How does a binder grip a surface where hydrophobic side chains lie among charged and polar ones? Burying a nonpolar group is generally favorable, but a polar group stripped of water needs a new partner. This site on a HEAT repeat domain-containing protein from Haloferacales presents both kinds, spread over helices and loops. Our binder is a nanobody of 126 residues.

Target sequence: MSASPRSSFQKAVSKQTPAQAREDAINRLIESGATRELRTIVLASGLDARFRRQAIDGLGRANGTAALEMLAGDRSLHPVLRSRAKELQ

Starting binder: QVQLVESGGGLVQPGGSLRLSCAASGSTFSIFGMGWYRQAPGKQRELVAHITNDGSTNYADSVKGRFTISRDNAKNTVYLQMNSLKPEDTAVYYCNEVLAINPGGRIQVILIGDSWGQGTQVTVSS

In silico complex, binder last:
Amino acid sequence: MSASPRSSFQKAVSKQTPAQAREDAINRLIESGATRELRTIVLASGLDARFRRQAIDGLGRANGTAALEMLAGDRSLHPVLRSRAKELQ
Amino acid sequence: QVQLVESGGGLVQPGGSLRLSCAASGSTFSIFGMGWYRQAPGKQRELVAHITNDGSTNYADSVKGRFTISRDNAKNTVYLQMNSLKPEDTAVYYCNEVLAINPGGRIQVILIGDSWGQGTQVTVSS
Repeated sequence: MSASPRSSFQKAVSKQTPAQAREDAINRLIESGATRELRTIVLASGLDARFRRQAIDGLGRANGTAALEMLAGDRSLHPVLRSRAKELQ
Repeated sequence: QVQLVESGGGLVQPGGSLRLSCAASGSTFSIFGMGWYRQAPGKQRELVAHITNDGSTNYADSVKGRFTISRDNAKNTVYLQMNSLKPEDTAVYYCNEVLAINPGGRIQVILIGDSWGQGTQVTVSS
């Protein structure tokens, strides 16, 4: 029994959820190929960098080519994350 | 899940004012922003204002200068002060959790909440 992508997304972005549970929720998003949710996590500038990096790495594993291309071209995204998106293309 | 209760609506004359409240119930206040939406009969629900977790605000063109969104984190409550009301503001107003993202330098507001409250009716009529 797996949580839905929406449920996992909500856990991943909640500051009230412990860090391990947030990491686990992002892993569930990756395993389910939830590239829209992963892209949104990368764009959520209020989240800790570790979760945003986990999400962008997850896009590489989840066949998120379109999302990575968009992130790699997004000048409003933090340069480190933008470079990582370019690397994973 | 967070439950949202809207209140403060009513019947008001054109040019009048109302202040809407959105109380978030449950164990957590939103770590995202909050948005006010409205839905007139026969129309799609539209975002009219949002406030981010750090207090930044944004408004639809149709309400800029007339509506003000604010939040009171201690009370888990978000407000919409509505001034200079017009008949076209008549609608059911709803609040919900949102996330503002800025892909390519263009703000997009993502609906986070997965359900809606009952809303609060605002009717502007002479």

All structures and outcomes here are computed rather than measured, each effect coming from a comparison of predicted interfaces. Mutations are always in the binder, and each variant is built on and compared with the parent, the best design so far.

## Variant 1: G105N

In CDR3, G105 just grazes target D74 and S76. Claim: G105N and the parent are predicted to bind about equally. True or false?

Result: False; the variant is predicted to bind worse. No reliable pose emerges, so we can only suspect that this position needs glycine's small size or backbone freedom. We keep the parent.

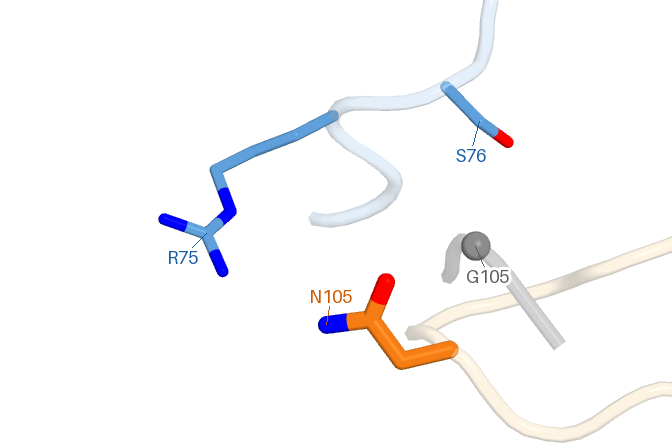
G105N beside target R75 and S76, with the old side chain gray, the new one orange and target residues blue. These views use one predicted model apiece and draw its polar contacts as dashes; only those that persist from model to model count as bonds in the text.

## Variant 2: I31V+F32V+N102D

In CDR1, I31 rests against target V13, S14 and K15, and F32 against V13. In CDR3, N102 has a backbone hydrogen bond with target S76. What consequence does I31V+F32V+N102D have for predicted binding?

Result: Predicted binding weakens, and the parent stays. The variant cannot be placed with confidence. Smaller hydrophobic groups or the new charge could be responsible, but we cannot separate them.

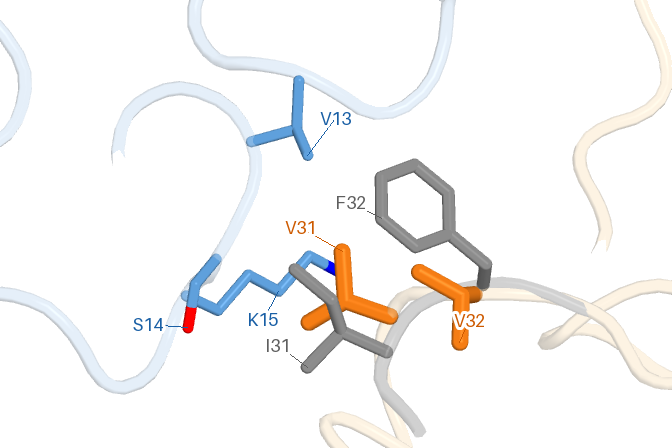
I31V and F32V, overlaid on the parent's pose, with target V13, S14 and K15.

## Variant 3: F29Y

F29 in CDR1 has no lasting contact with the target. Is F29Y, which adds a hydroxyl to the ring, expected to increase affinity?

Result: No; essentially no change is expected. Y29 only brushes target Q16, so the hydroxyl probably has little to do. We keep the parent.

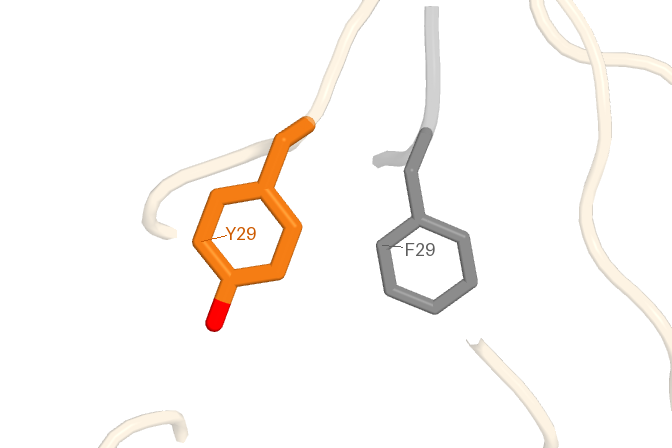
F29Y, with no target residue close enough to draw.

## Variant 4: T28E

T28, also in CDR1, lightly touches target Q16. Is the target predicted to be bound less tightly after T28E?

Result: Yes, the prediction is for looser binding, and we drop the mutation. Without a trustworthy pose, contacts cannot explain why.

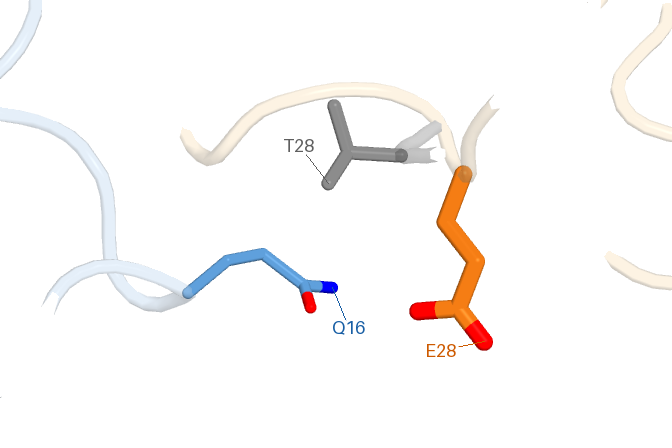
T28E, overlaid on the parent's pose, with target Q16.

## Variant 5: F29Y+A100P+L111P

Neither F29 in CDR1 nor A100 in CDR3 holds a steady contact, while L111 in CDR3 grazes target R6. Claim: F29Y+A100P+L111P and the parent have about equal predicted affinity. True or false?

Result: False; the variant is predicted to bind far better and becomes the parent. Of the new residues, only P100 even brushes the target, at A44. The gains lie elsewhere: binder F32 now meets target L47, binder L99 meets target V13, and binder I101 meets target A44, although binder N102 loses its bond to target S76.

Proline restricts the backbone, so the pair may hold CDR3 in a shape that presents its hydrophobic side chains well. F29Y did little alone, but this comparison cannot apportion the credit.

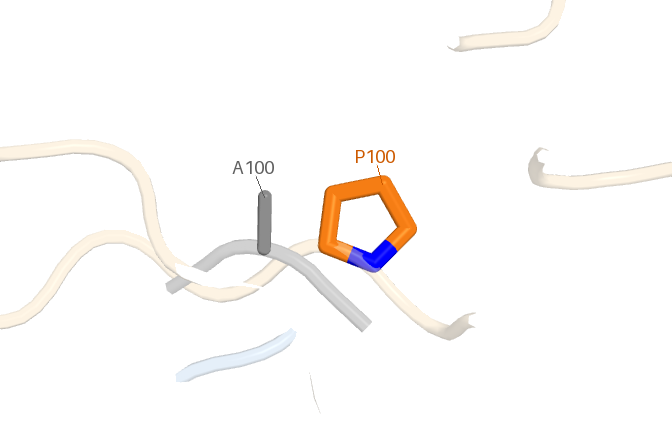
A100P, with no target residue close enough to draw.

## Variant 6: N102G+I107T+G113E

Within CDR3, N102 now shares a backbone-to-backbone hydrogen bond with target L43, I107 has no stable contact, and G113 skims target Q10. What does N102G+I107T+G113E do to modelled binding?

Result: Modelled binding becomes far weaker, and the parent stays. There is no dependable pose. The new glycine might loosen the loop, but any of the three mutations could contribute.

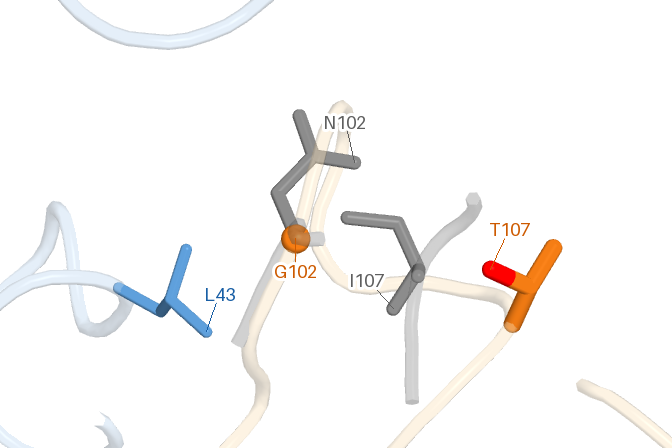
N102G and I107T, overlaid on the parent's pose, with target L43.

## Variant 7: S27K+N102D+G113R

S27 in CDR1 has no steady partner, while N102 bonds to the backbone of target L43 and G113 grazes target Q10. Is S27K+N102D+G113R expected to increase affinity?

Result: No; a large decrease is expected. The binder adopts a different pose, where K27 and D102 lack stable contacts and R113 makes a backbone hydrogen bond with target S45 and leans on target S76. The added charges may disfavor the original arrangement, though none is tested alone. We keep the parent.

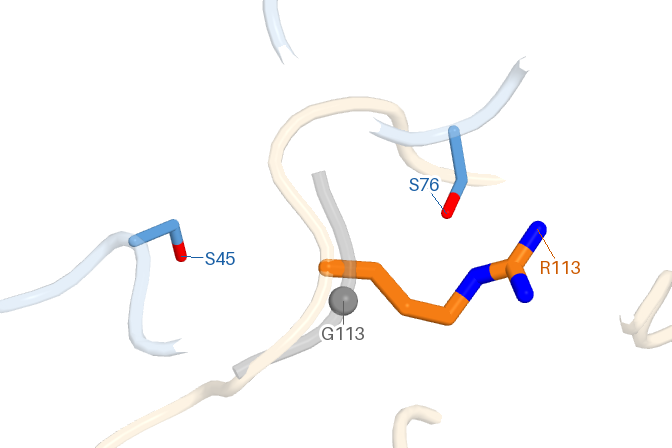
G113R with target S45 and S76, the parent overlaid on the new pose.

## Variant 8: S30D

S30 in CDR1 makes no persistent contact. Will the modelled grip on the target be looser after S30D?

Result: No, it is predicted to be tighter, and this variant becomes the parent. D30 lies against target K15 and forms a salt bridge with it. Binder I31 gives up its packing on that lysine, while binder G113 gains a backbone hydrogen bond with target Q10. Pairing opposite charges is the likely benefit.

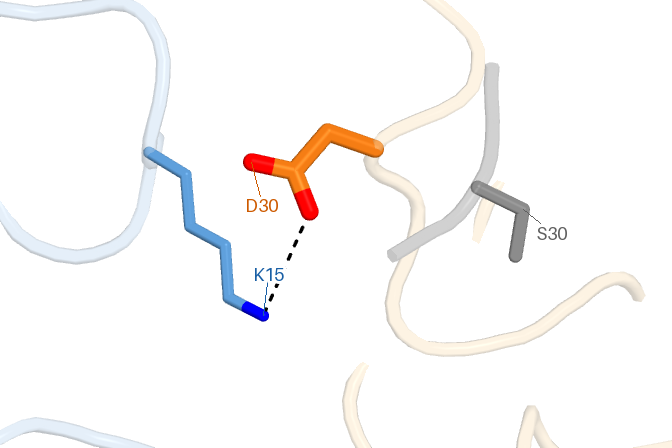
S30D with target K15, the parent overlaid on the new pose.

## Variant 9: I101S

I101 in CDR3 nestles against target L43 and A44. Claim: I101S leaves predicted affinity about the same. True or false?

Result: False; predicted binding is far worse, and the parent stays. S101 retains only target L43, and the pose shifts. CDR1 gains some contacts and loses another, while binder L99 leaves target V13 and A44. A small polar serine probably cannot replace isoleucine as a hydrophobic anchor.

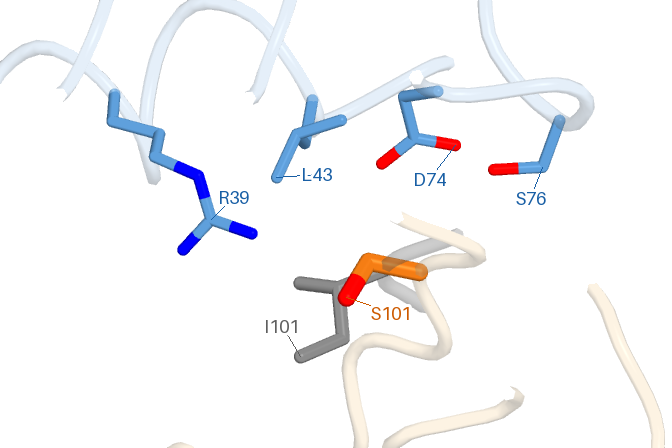
I101S with target R39, L43, D74 and S76, the parent overlaid on the new pose.

## Variant 10: L99Q

L99 in CDR3 packs against target V13 and A44. What consequence does L99Q have for computed binding?

Result: Computed binding becomes far weaker, so leucine stays. In a different pose, Q99 rests on target L43 and hydrogen bonds to its backbone. That bond apparently cannot repay the loss of leucine's fit against nonpolar side chains.

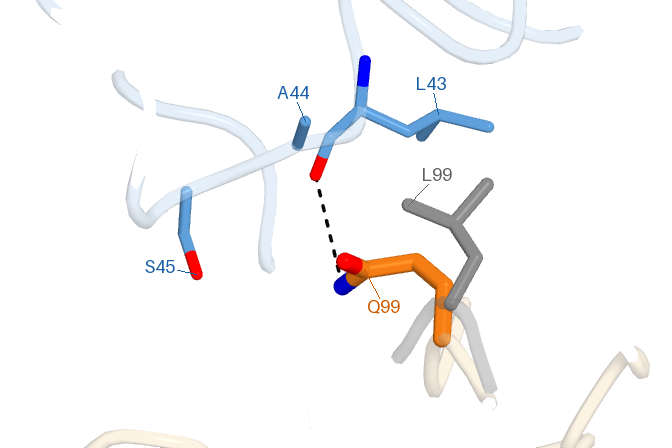
L99Q with target L43, A44 and S45, the parent overlaid on the new pose.

## Variant 11: G105D

In the current parent, G105 makes a backbone hydrogen bond with target S76. Should we expect G105D to raise affinity?

Result: No; a large decrease is expected, and we keep glycine. D105 preserves the bond, so the contacts do not explain the loss. Since neutral asparagine also fares worse here, size or backbone geometry seems a likelier cause than charge alone.

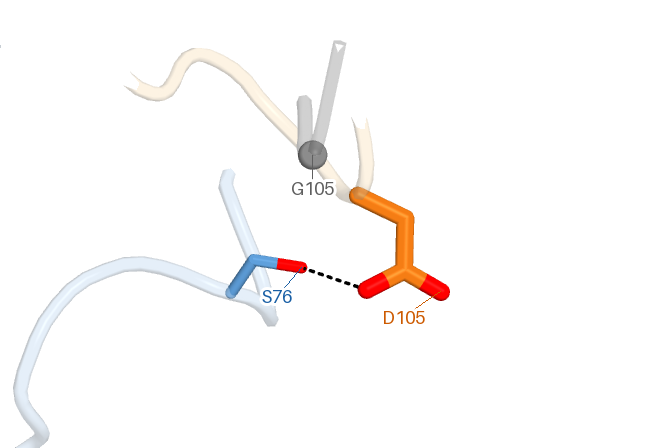
G105D beside target S76.

## Variant 12: G113L

G113 in CDR3 has backbone hydrogen bonds with target R6 and Q10. Is the target predicted to be held less tightly after G113L?

Result: No, it is predicted to be held more tightly, and we carry G113L forward. L113 keeps the bond to target R6 and now packs against Q10 instead. Binder L99 gains target F9, binder I110 gains target T40, and binder S27 adds a backbone hydrogen bond with target Q16, while binder N102 loses its bond to target L43. Leucine plausibly covers the nonpolar stem of the glutamine and helps neighboring residues settle.

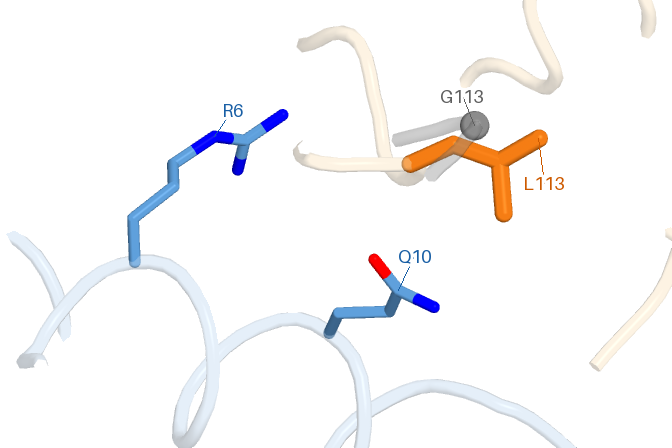
G113L beside target R6 and Q10.

## Variant 13: S27T+D30N+F32L

In CDR1, S27 has its backbone bond with target Q16, D30 lies against target K15, and F32 covers target K15, G46 and L47. Claim: S27T+D30N+F32L roughly matches the parent in predicted binding. True or false?

Result: False; it is predicted to bind worse, and the parent stays. T27 and N30 make only glancing contacts, and L32 keeps target G46 and L47 but not K15. Binder N102 regains its bond to target L43. A poorer hold on the lysine may explain the decline, though no single mutation can be blamed.

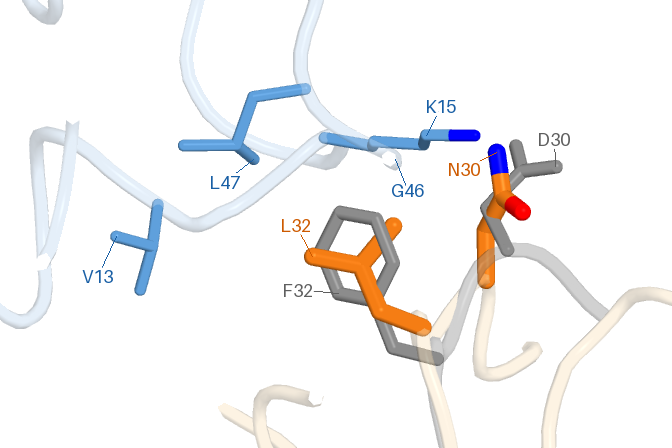
F32L and D30N with target V13, K15, G46 and L47.

## Variant 14: G104N

G104 in CDR3 forms a backbone hydrogen bond with target D74. How does G104N affect predicted binding?

Result: Predicted binding is about unchanged, so we keep the parent. N104 makes the same bond, and there seems to be room for its side chain. Notice that adjacent glycines need not tolerate the same substitution.

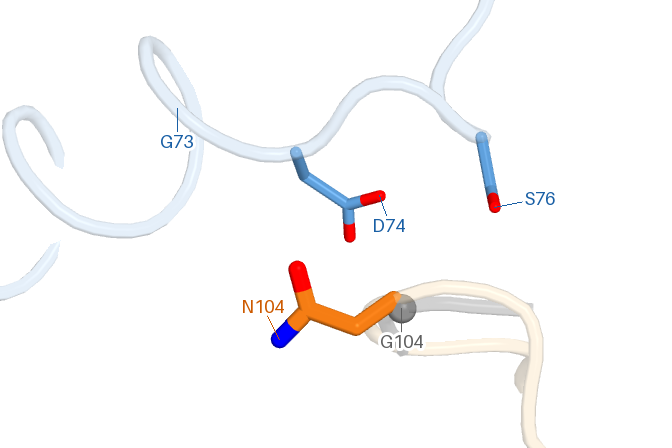
G104N beside target G73, D74 and S76.

## Variant 15: I101D

Binder I101 still sits against target L43 and A44. Is I101D expected to increase affinity?

Result: No; a large decrease is expected, and isoleucine stays. No convincing pose is found. Together with I101S, this suggests that the patch needs a hydrophobic partner, and burying a carboxylate would carry an extra cost.

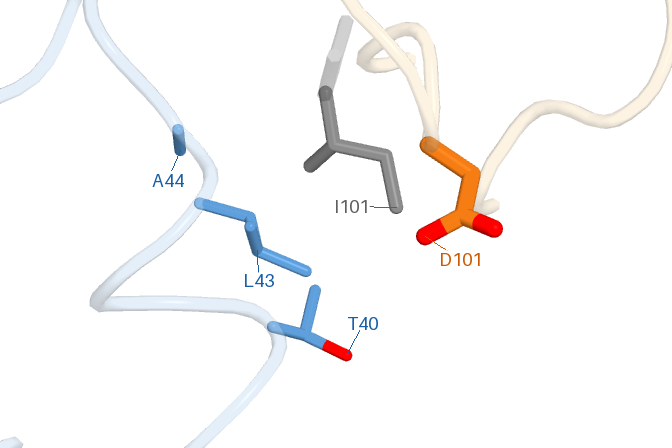
I101D, overlaid on the parent's pose, with target T40, L43 and A44.

## Variant 16: P100G

P100 in CDR3 makes only light contact with target A44. Will the target be bound less tightly after P100G, according to the prediction?

Result: Yes, predicted binding is far looser, and we keep proline. G100 skims target L43, A44 and S45. Some contacts appear elsewhere, but binder D30 and F32 lose their packing on target K15, and binder L99 loses target V13. This isolated change supports the idea that P100 works by shaping the loop.

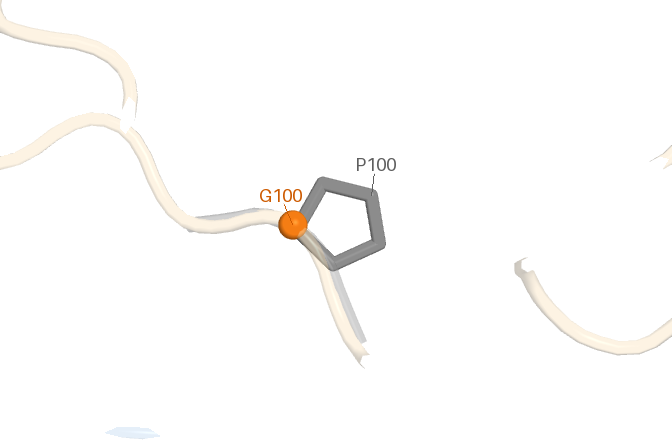
P100G, with no target residue close enough to draw.

## Variant 17: I101F+L113N+D114E

In CDR3, I101 contacts target L43 and A44. L113 has a backbone bond with target R6 and packs against Q10, while binder D114 does the reverse. Claim: I101F+L113N+D114E and the parent are predicted to bind about equally. True or false?

Result: False; predicted binding is far worse, and the parent stays. F101 retains only target L43, N113 merely brushes target R6, and E114 keeps target R6 but loses the bond to Q10. Binder S27, I110 and I112 also lose contacts. An ill-fitting ring and weaker packing along the target helix may both matter, but their effects are not separated.

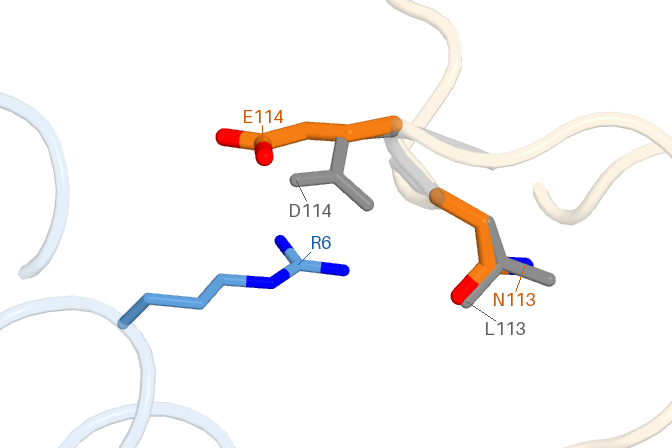
D114E and L113N with target R6, the parent overlaid on the new pose.

## What does this target want?

The best design is variant 12, carrying F29Y+S30D+A100P+L111P+G113L. It has a confidently modelled interface and is predicted to bind far better than the start.

Final binder: QVQLVESGGGLVQPGGSLRLSCAASGSTYDIFGMGWYRQAPGKQRELVAHITNDGSTNYADSVKGRFTISRDNAKNTVYLQMNSLKPEDTAVYYCNEVLPINPGGRIQVIPILDSWGQGTQVTVSS

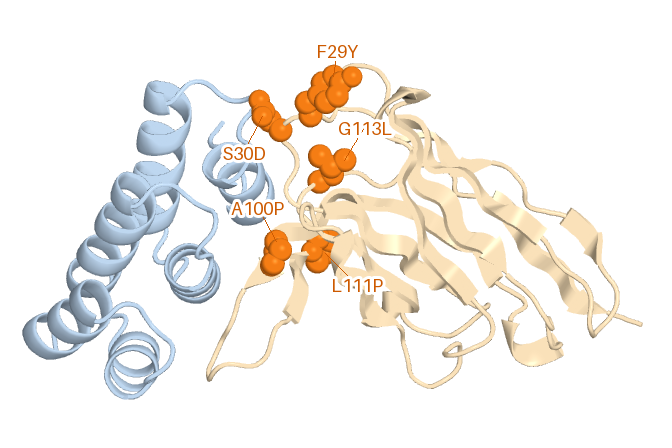
The final complex, with the target pale blue, the binder pale orange and side chains that differ from the start as orange spheres.

The predictions favor aliphatic anchors in CDR3: L99 against target F9, V13 and A44, and I101 against target L43 and A44. Between them they favor proline at 100, probably for its shape. P111 and Y29 come along without separate evidence of benefit.

Further along, binder residues 110 to 114 engage target R6, F9, Q10, V13 and T40 through packing and backbone hydrogen bonds, with leucine preferred over glycine at 113. Binder G104 and G105 bond to target D74 and S76 respectively, and only 104 tolerates asparagine. In CDR1, the predictions favor aspartate at 30 beside target K15, although the final model shows packing there without the earlier salt bridge. Binder F32 covers target K15, G46 and L47, but is only ever changed alongside other residues.

The predictions argue against polar replacements at binder positions 99 and 101, glycine at 100, and asparagine or aspartate at 105.